Client: What is the target, and where does the binder sit?

Consultant: It is a bacterial plasmid stabilization protein. The site spans its N-terminal tail, the strand that follows and neighboring helices. All structures and binding outcomes here are computed, with no experiment behind them.

Client: The target sequence is: MLYKIVLTRVAEKEYGYLFKHNRPIFERVKKALHSIALDPYQGKPLKLKLKGKWSYRVGMYRIIYSIDNNILTVFILDIGHRREVYR

The starting nanobody, numbered sequentially along its chain, is: QVQLQESGGGLVQAGGSLRLSCTYSGQTSDLAIFGWFRQAPGKERETVATIDLDDGKIQYADAVKGRFTISRDNAKDTVYLEMNSLKPEDTAVYYCASLSDFGPPRFDANWGQGTQVTVSS

Backbone model:
Amino acid sequence: MLYKIVLTRVAEKEYGYLFKHNRPIFERVKKALHSIALDPYQGKPLKLKLKGKWSYRVGMYRIIYSIDNNILTVFILDIGHRREVYR
Amino acid sequence: QVQLQESGGGLVQAGGSLRLSCTYSGQTSDLAIFGWFRQAPGKERETVATIDLDDGKIQYADAVKGRFTISRDNAKDTVYLEMNSLKPEDTAVYYCASLSDFGPPRFDANWGQGTQVTVSS
């Protein structure tokens, strides 16, 4: 199934920061967003206070997202270093 | 917005061949991915083949490897799925879909209406 991708303001800011300051990671995150659009269920489902959210690994970075199957949309909630996105 | 129209479906005997076409139009400058998907009666829609337009990488479902080929003709704004050695289990509605990467805040997914492929024994 192919999903639309929508970045929240938090995720958009982090994506833009990577574009400006870390192009190798930016390109890997962009490719990961395309992969998530093709199959968002390949990520790791999160539990407890993050239940209903998903995580996709890009090296030391994580993409945190939610899936809305009613509108075939993935909402990208955060992009950042693994120590920072679970806080 | 991108518009997609599939064609080339039909009835074919097992072992036969078909070529599906997907003509795309509209806002096409930011296309990032094309894909063919299929849905058989009583089953979930599944990926058949994808092409990443940034690096040209092509991926196939295991069930179609060696039998199906995805390709693109930029001059005709068309993506193809060549299907050879068709089997009854390939019977499904086939969909073309694309992802447009406009950059934040959104990446748009667009779907065709589907074309029926029926493979008889």

Is the D101→L mutant, in CDR3, predicted to bind more weakly or more strongly than this starting design?

Consultant: More weakly, the predictions say. Binder D101 hydrogen-bonds to target H34, while leucine finds no lasting partner. Binder D52 picks up a bond to H34, but CDR3 loses contact with target L7, E12 and Y15, suggesting a shifted loop.

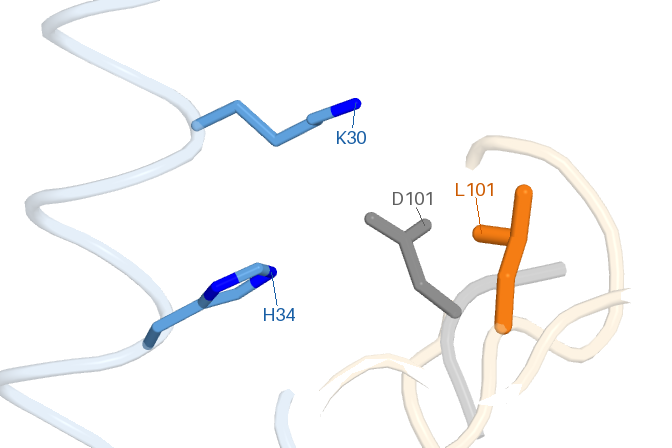
D101→L near target K30 and H34, with the old side chain gray, the new one orange and target residues blue. These views use one predicted model apiece and draw its polar contacts as dashes; the text counts only contacts that most of the models share.

Client: Is the D55→A mutant, in CDR2, expected to bind less well than the running best?

Consultant: Yes, far less well, by prediction. Binder D55 forms a salt bridge with target K31, which uncharged alanine only grazes. That lysine appears to need an acidic partner here.

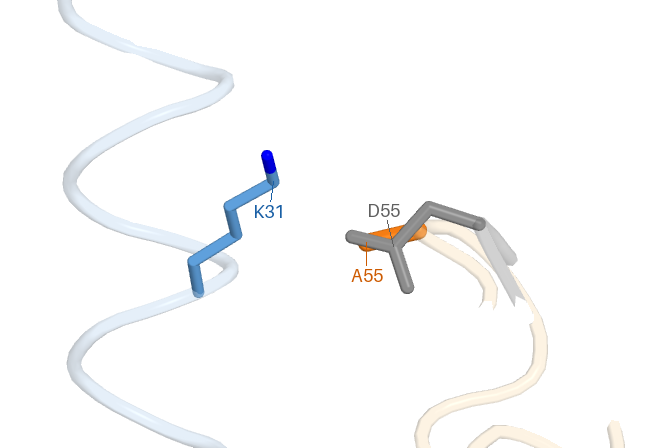
D55→A beside target K31.

Client: What does P105→S, in CDR3, do to predicted binding strength?

Consultant: Predicted strength increases, making this the running best. Both residues hydrogen-bond through their backbone to target L7, and a few contacts disappear, including binder D101's bond to target H34. The contacts don't explain the gain; perhaps serine's freer backbone suits pairing with the target strand.

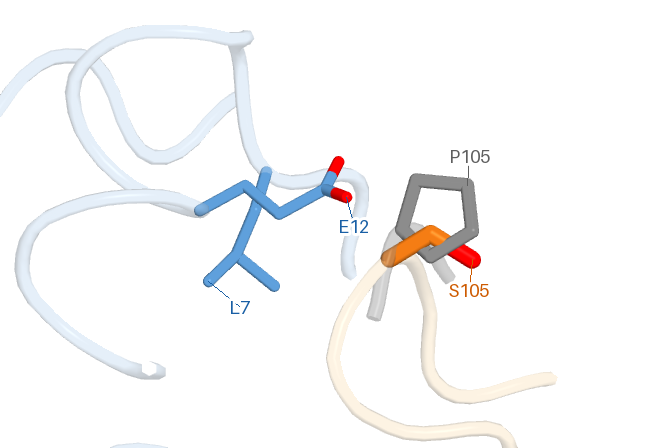
P105→S near target L7 and E12.

Client: What is the expected outcome of F102→Y, in CDR3?

Consultant: Binding is likely impaired relative to the running best. Neither ring keeps steady contact with the target, so the interface offers no explanation for the added hydroxyl's cost.

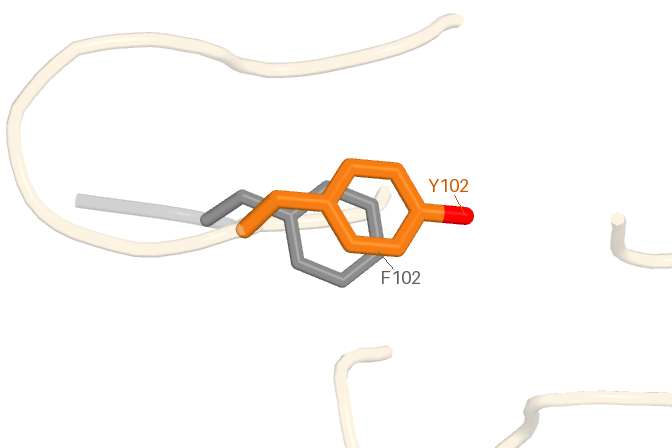
F102→Y, with no target residue close enough to draw.

Client: Is the effect of A109→Y on computed affinity positive, negative or null?

Consultant: Strongly negative, as modelled. Binder A109, in CDR3, rests against target L2, and with tyrosine no reliable binding arrangement emerges. The space probably cannot take a large ring.

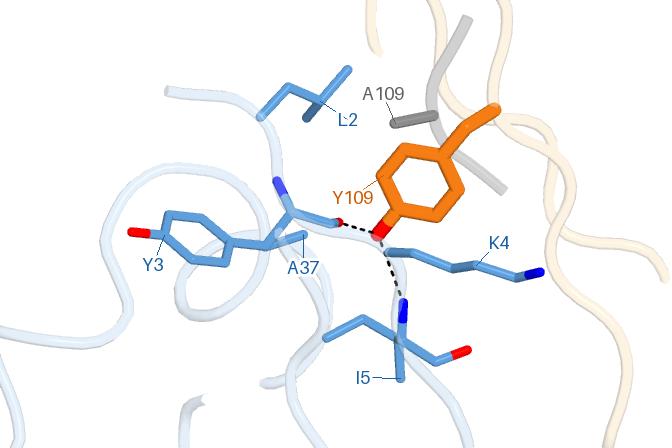
A109→Y near target L2, Y3, K4, I5 and A37.

Client: Is the I33→L mutant, in CDR1, expected to bind more weakly or more strongly?

Consultant: More strongly, by prediction, so it is carried forward. Isoleucine touches target H34 and L38; leucine keeps only L38, while binder D52 gains a hydrogen bond to H34. Moving the side chain's branch point may preserve the hydrophobic contact while letting that histidine settle differently.

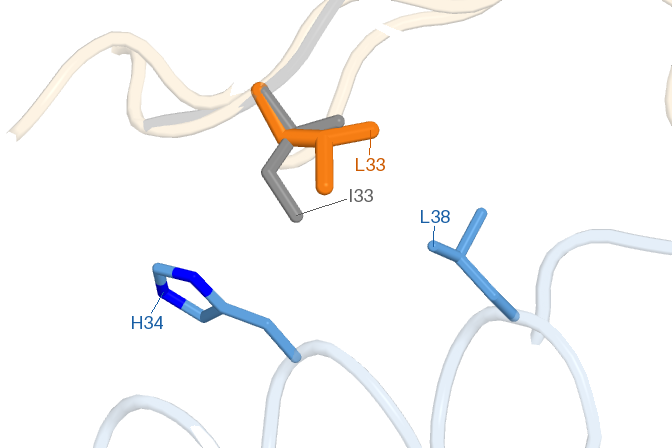
I33→L beside target H34 and L38.

Client: Is the S98→Y mutant, in CDR3, modelled to bind less well?

Consultant: Yes, it is predicted to bind far less well. Binder S98 just brushes target L2, and the tyrosine mutant has no dependable placement on the target. As at binder position 109, bulk near L2 seems hard to accommodate.

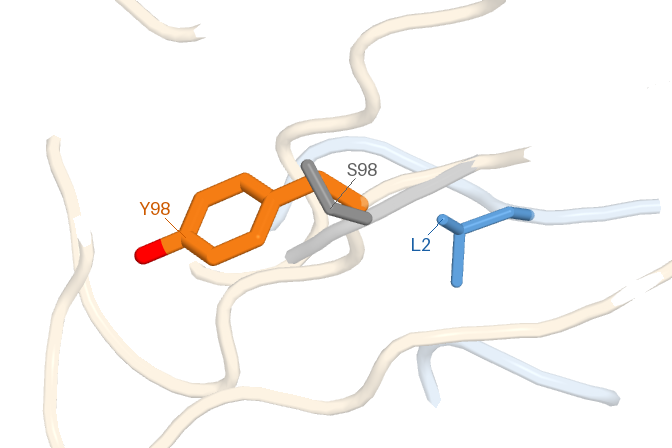
S98→Y near target L2, with the mutant laid onto the earlier design's pose.

Client: How does R106→T, in CDR3, affect predicted binding strength?

Consultant: Computed strength is essentially unaffected, so arginine stays. Binder R106 lies against target V6, with its positive charge near target K4. Threonine touches both without that repulsion, which suggests the charge costs little.

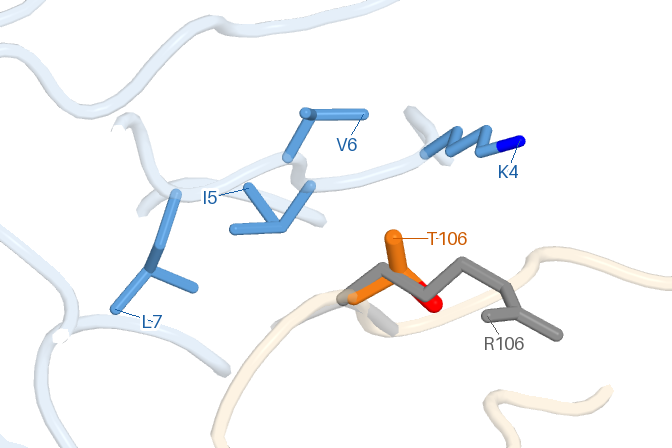
R106→T along target K4, I5, V6 and L7.

Client: And the expected outcome of R106→W?

Consultant: Binding is likely severely impaired. Where arginine meets target V6, tryptophan leaves the complex without a trustworthy model. Since threonine is tolerated, the broad, rigid ring is a likelier cause than the lost charge.

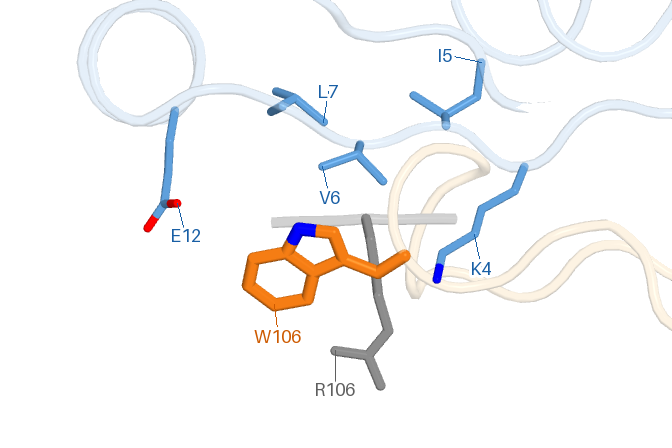
R106→W near target K4, I5, V6, L7 and E12, with the mutant laid onto the earlier design's pose.

Client: Is L99→A, in CDR3, positive, negative or null for modelled affinity?

Consultant: Strongly negative in the predictions. Binder L99 nestles against target H34 and A37, and with alanine the binder finds no convincing position. Trimming the leucine presumably leaves a gap against this helix.

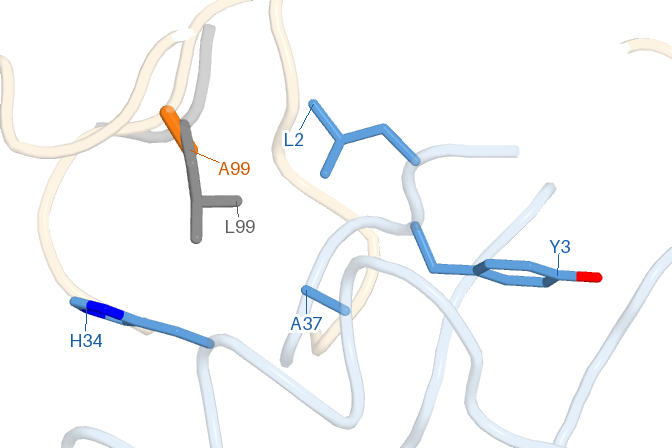
L99→A among target L2, Y3, H34 and A37, with the mutant laid onto the earlier design's pose.

Client: Is D52→H, in CDR2, predicted to weaken or strengthen binding?

Consultant: Strengthen it, most likely, and this becomes the running best. Aspartate's hydrogen bond to target H34 gives way to histidine lying against it, and binder L33 now touches H34 too. Binder D54 switches its salt bridge from target K30 to K31, though it nears the like-charged target E27. Snugger packing or less acid crowded into CDR2 could account for the gain.

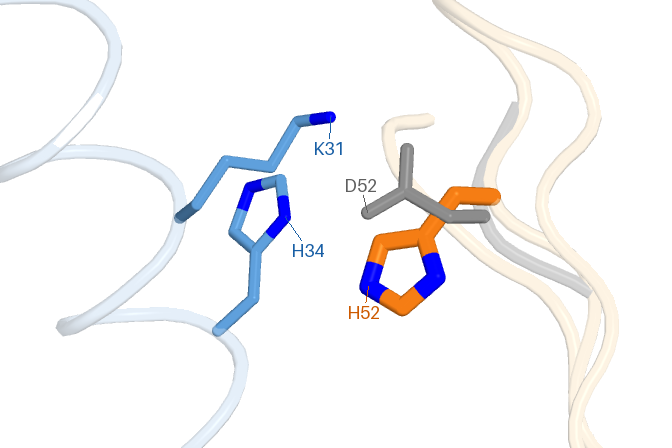
D52→H beside target K31 and H34.

Client: Is the S105→P mutant, which restores the original proline, expected to bind less well?

Consultant: Yes, far less well, as computed. The backbone bond to target L7 survives and some earlier contacts return, but binder L33 and H52 both lose target H34. Serine wins in both backgrounds, consistent with proline constraining the loop unfavorably.

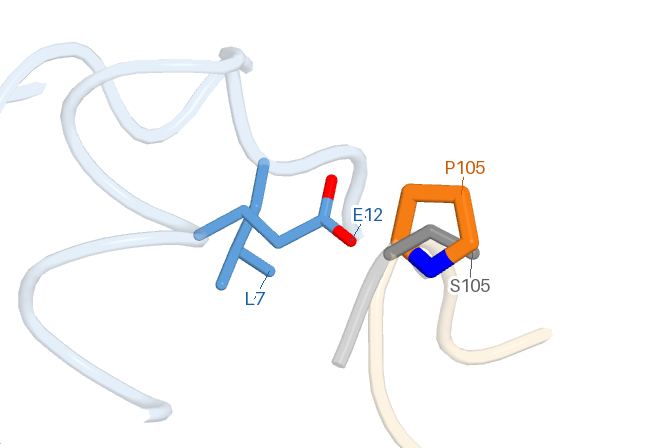
S105→P near target L7 and E12.

Client: What does D101→L do to computed binding strength in the present design?

Consultant: Predicted strength drops sharply. Binder D101 now only skims target K30, and leucine again has no steady partner. Yet binder H52 loses target H34, binder F107 loses target L7, and binder D108 loses its salt bridge to target K4. The aspartate may matter mainly for loop shape.

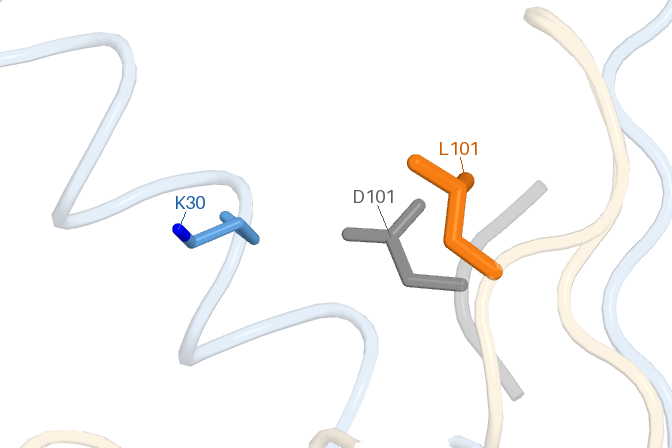
D101→L near target K30.

Client: What should I expect from A32→H, in CDR1?

Consultant: Binding is likely much impaired. Alanine hardly reaches target H34, whereas histidine hydrogen-bonds to it and also contacts target K30. However, binder F107 and D108 lose target L7 and K4, respectively. The larger residue may win local contacts by displacing CDR3.

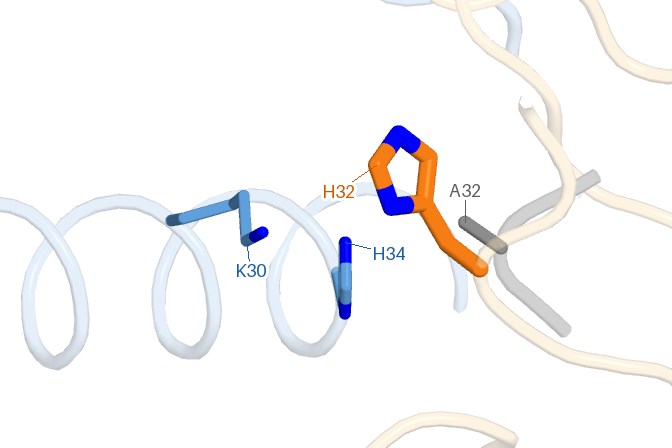
A32→H beside target K30 and H34.

Client: Is F107→H, in CDR3, positive, negative or null?

Consultant: Strongly negative for predicted affinity. Binder F107 sits between strand and helix, touching target I5, L7, L33 and H34. Histidine keeps the backbone bond to I5 but packs against that residue alone. A smaller, polar ring seems a poor match for this largely hydrophobic pocket.

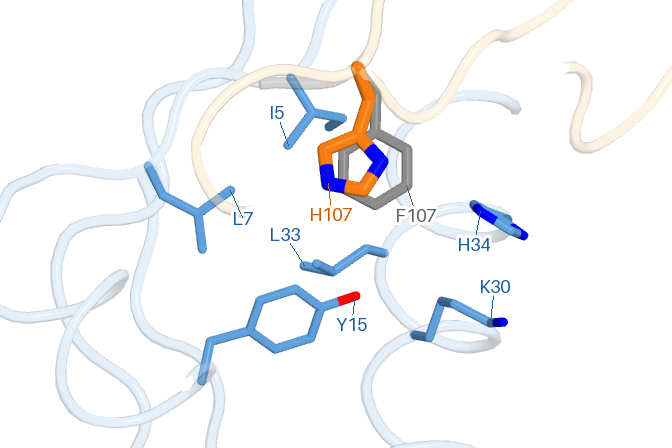
F107→H among target I5, L7, Y15, K30, L33 and H34.

Client: Is the H52→T mutant predicted to bind more weakly or more strongly?

Consultant: Probably neither; the two are predicted roughly equal, and histidine stays. Threonine makes only glancing contact with target H34, so histidine's packing there looks dispensable. The earlier gain at this position may owe more to removing aspartate.

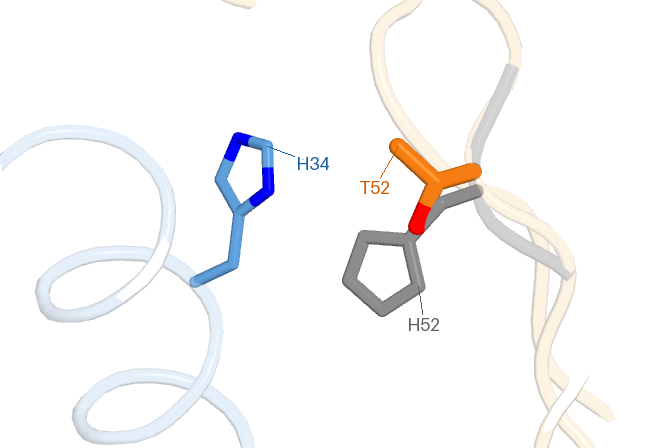
H52→T beside target H34.

Client: Is the D101→N mutant expected to bind less well?

Consultant: Yes, the modelled loss is large. Asparagine trades a faint contact with target K30 for one with H34. Binder H52, D54 and F107 lose target H34, K31 and L7, respectively. Even this similarly shaped residue falls short, suggesting that the charge helps organize the loop.

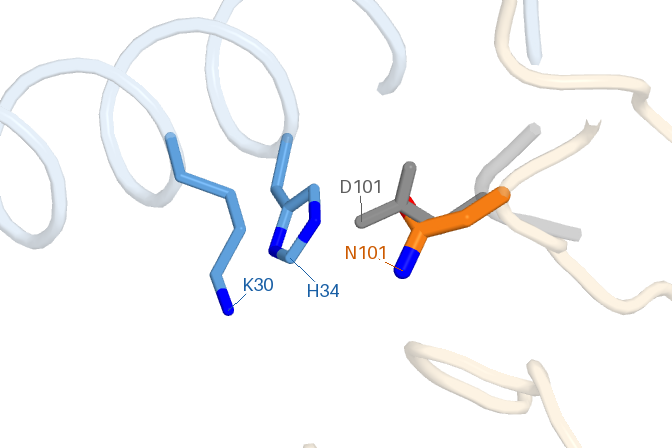
D101→N near target K30 and H34.

Client: How does P104→R, in CDR3, change predicted binding strength?

Consultant: It is expected to decrease. Binder P104 rests on target E12, while arginine only brushes target L7, E12 and Y15, forming no salt bridge. Binder H52 and F107 again lose target H34 and L7. Proline may hold a useful turn here.

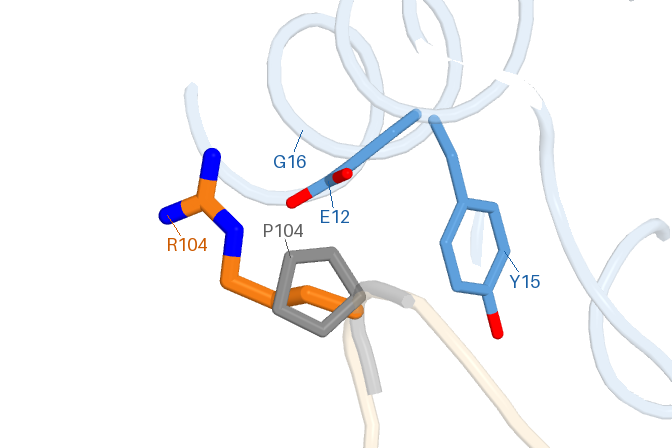
P104→R near target E12, Y15 and G16.

Client: Which design is best overall?

Consultant: The one carrying I33→L, D52→H and P105→S. Its interface is confidently modelled, and it is predicted to bind far better than the start.

Its sequence is: QVQLQESGGGLVQAGGSLRLSCTYSGQTSDLALFGWFRQAPGKERETVATIHLDDGKIQYADAVKGRFTISRDNAKDTVYLEMNSLKPEDTAVYYCASLSDFGPSRFDANWGQGTQVTVSS

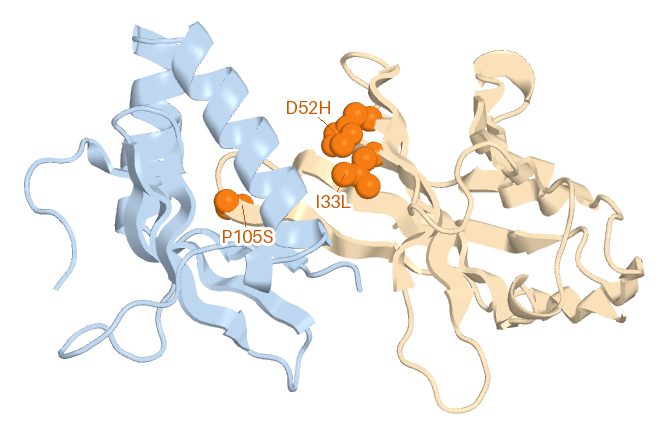
The final complex, target pale blue and binder pale orange, with side chains that differ from the start as orange spheres.

Client: What does this target want from a binder?

Consultant: The predictions favor hydrophobic anchors: phenylalanine at binder 107 for the pocket of target I5, L7, L33 and H34, leucine at 99 against target L2, H34 and A37, and leucine at 33 against target H34 and L38. Binder 105 and 107 pair their backbones with the target strand, with serine preferred at 105 and proline at 104. Target K31 wants the acid at binder 55. Binder D108 pairs with target K4, and framework F37, R45 and W111 cover the target's N-terminus, though none of these is tested by mutation.

The predictions also favor keeping binder D101 and F102 despite their scant direct contact, while 52 accepts histidine or threonine and 106 accepts arginine or threonine. They disfavor bulk at binder 32, 98 and 109, tryptophan at 106, and new contacts that come at the expense of F107's fit against target L7.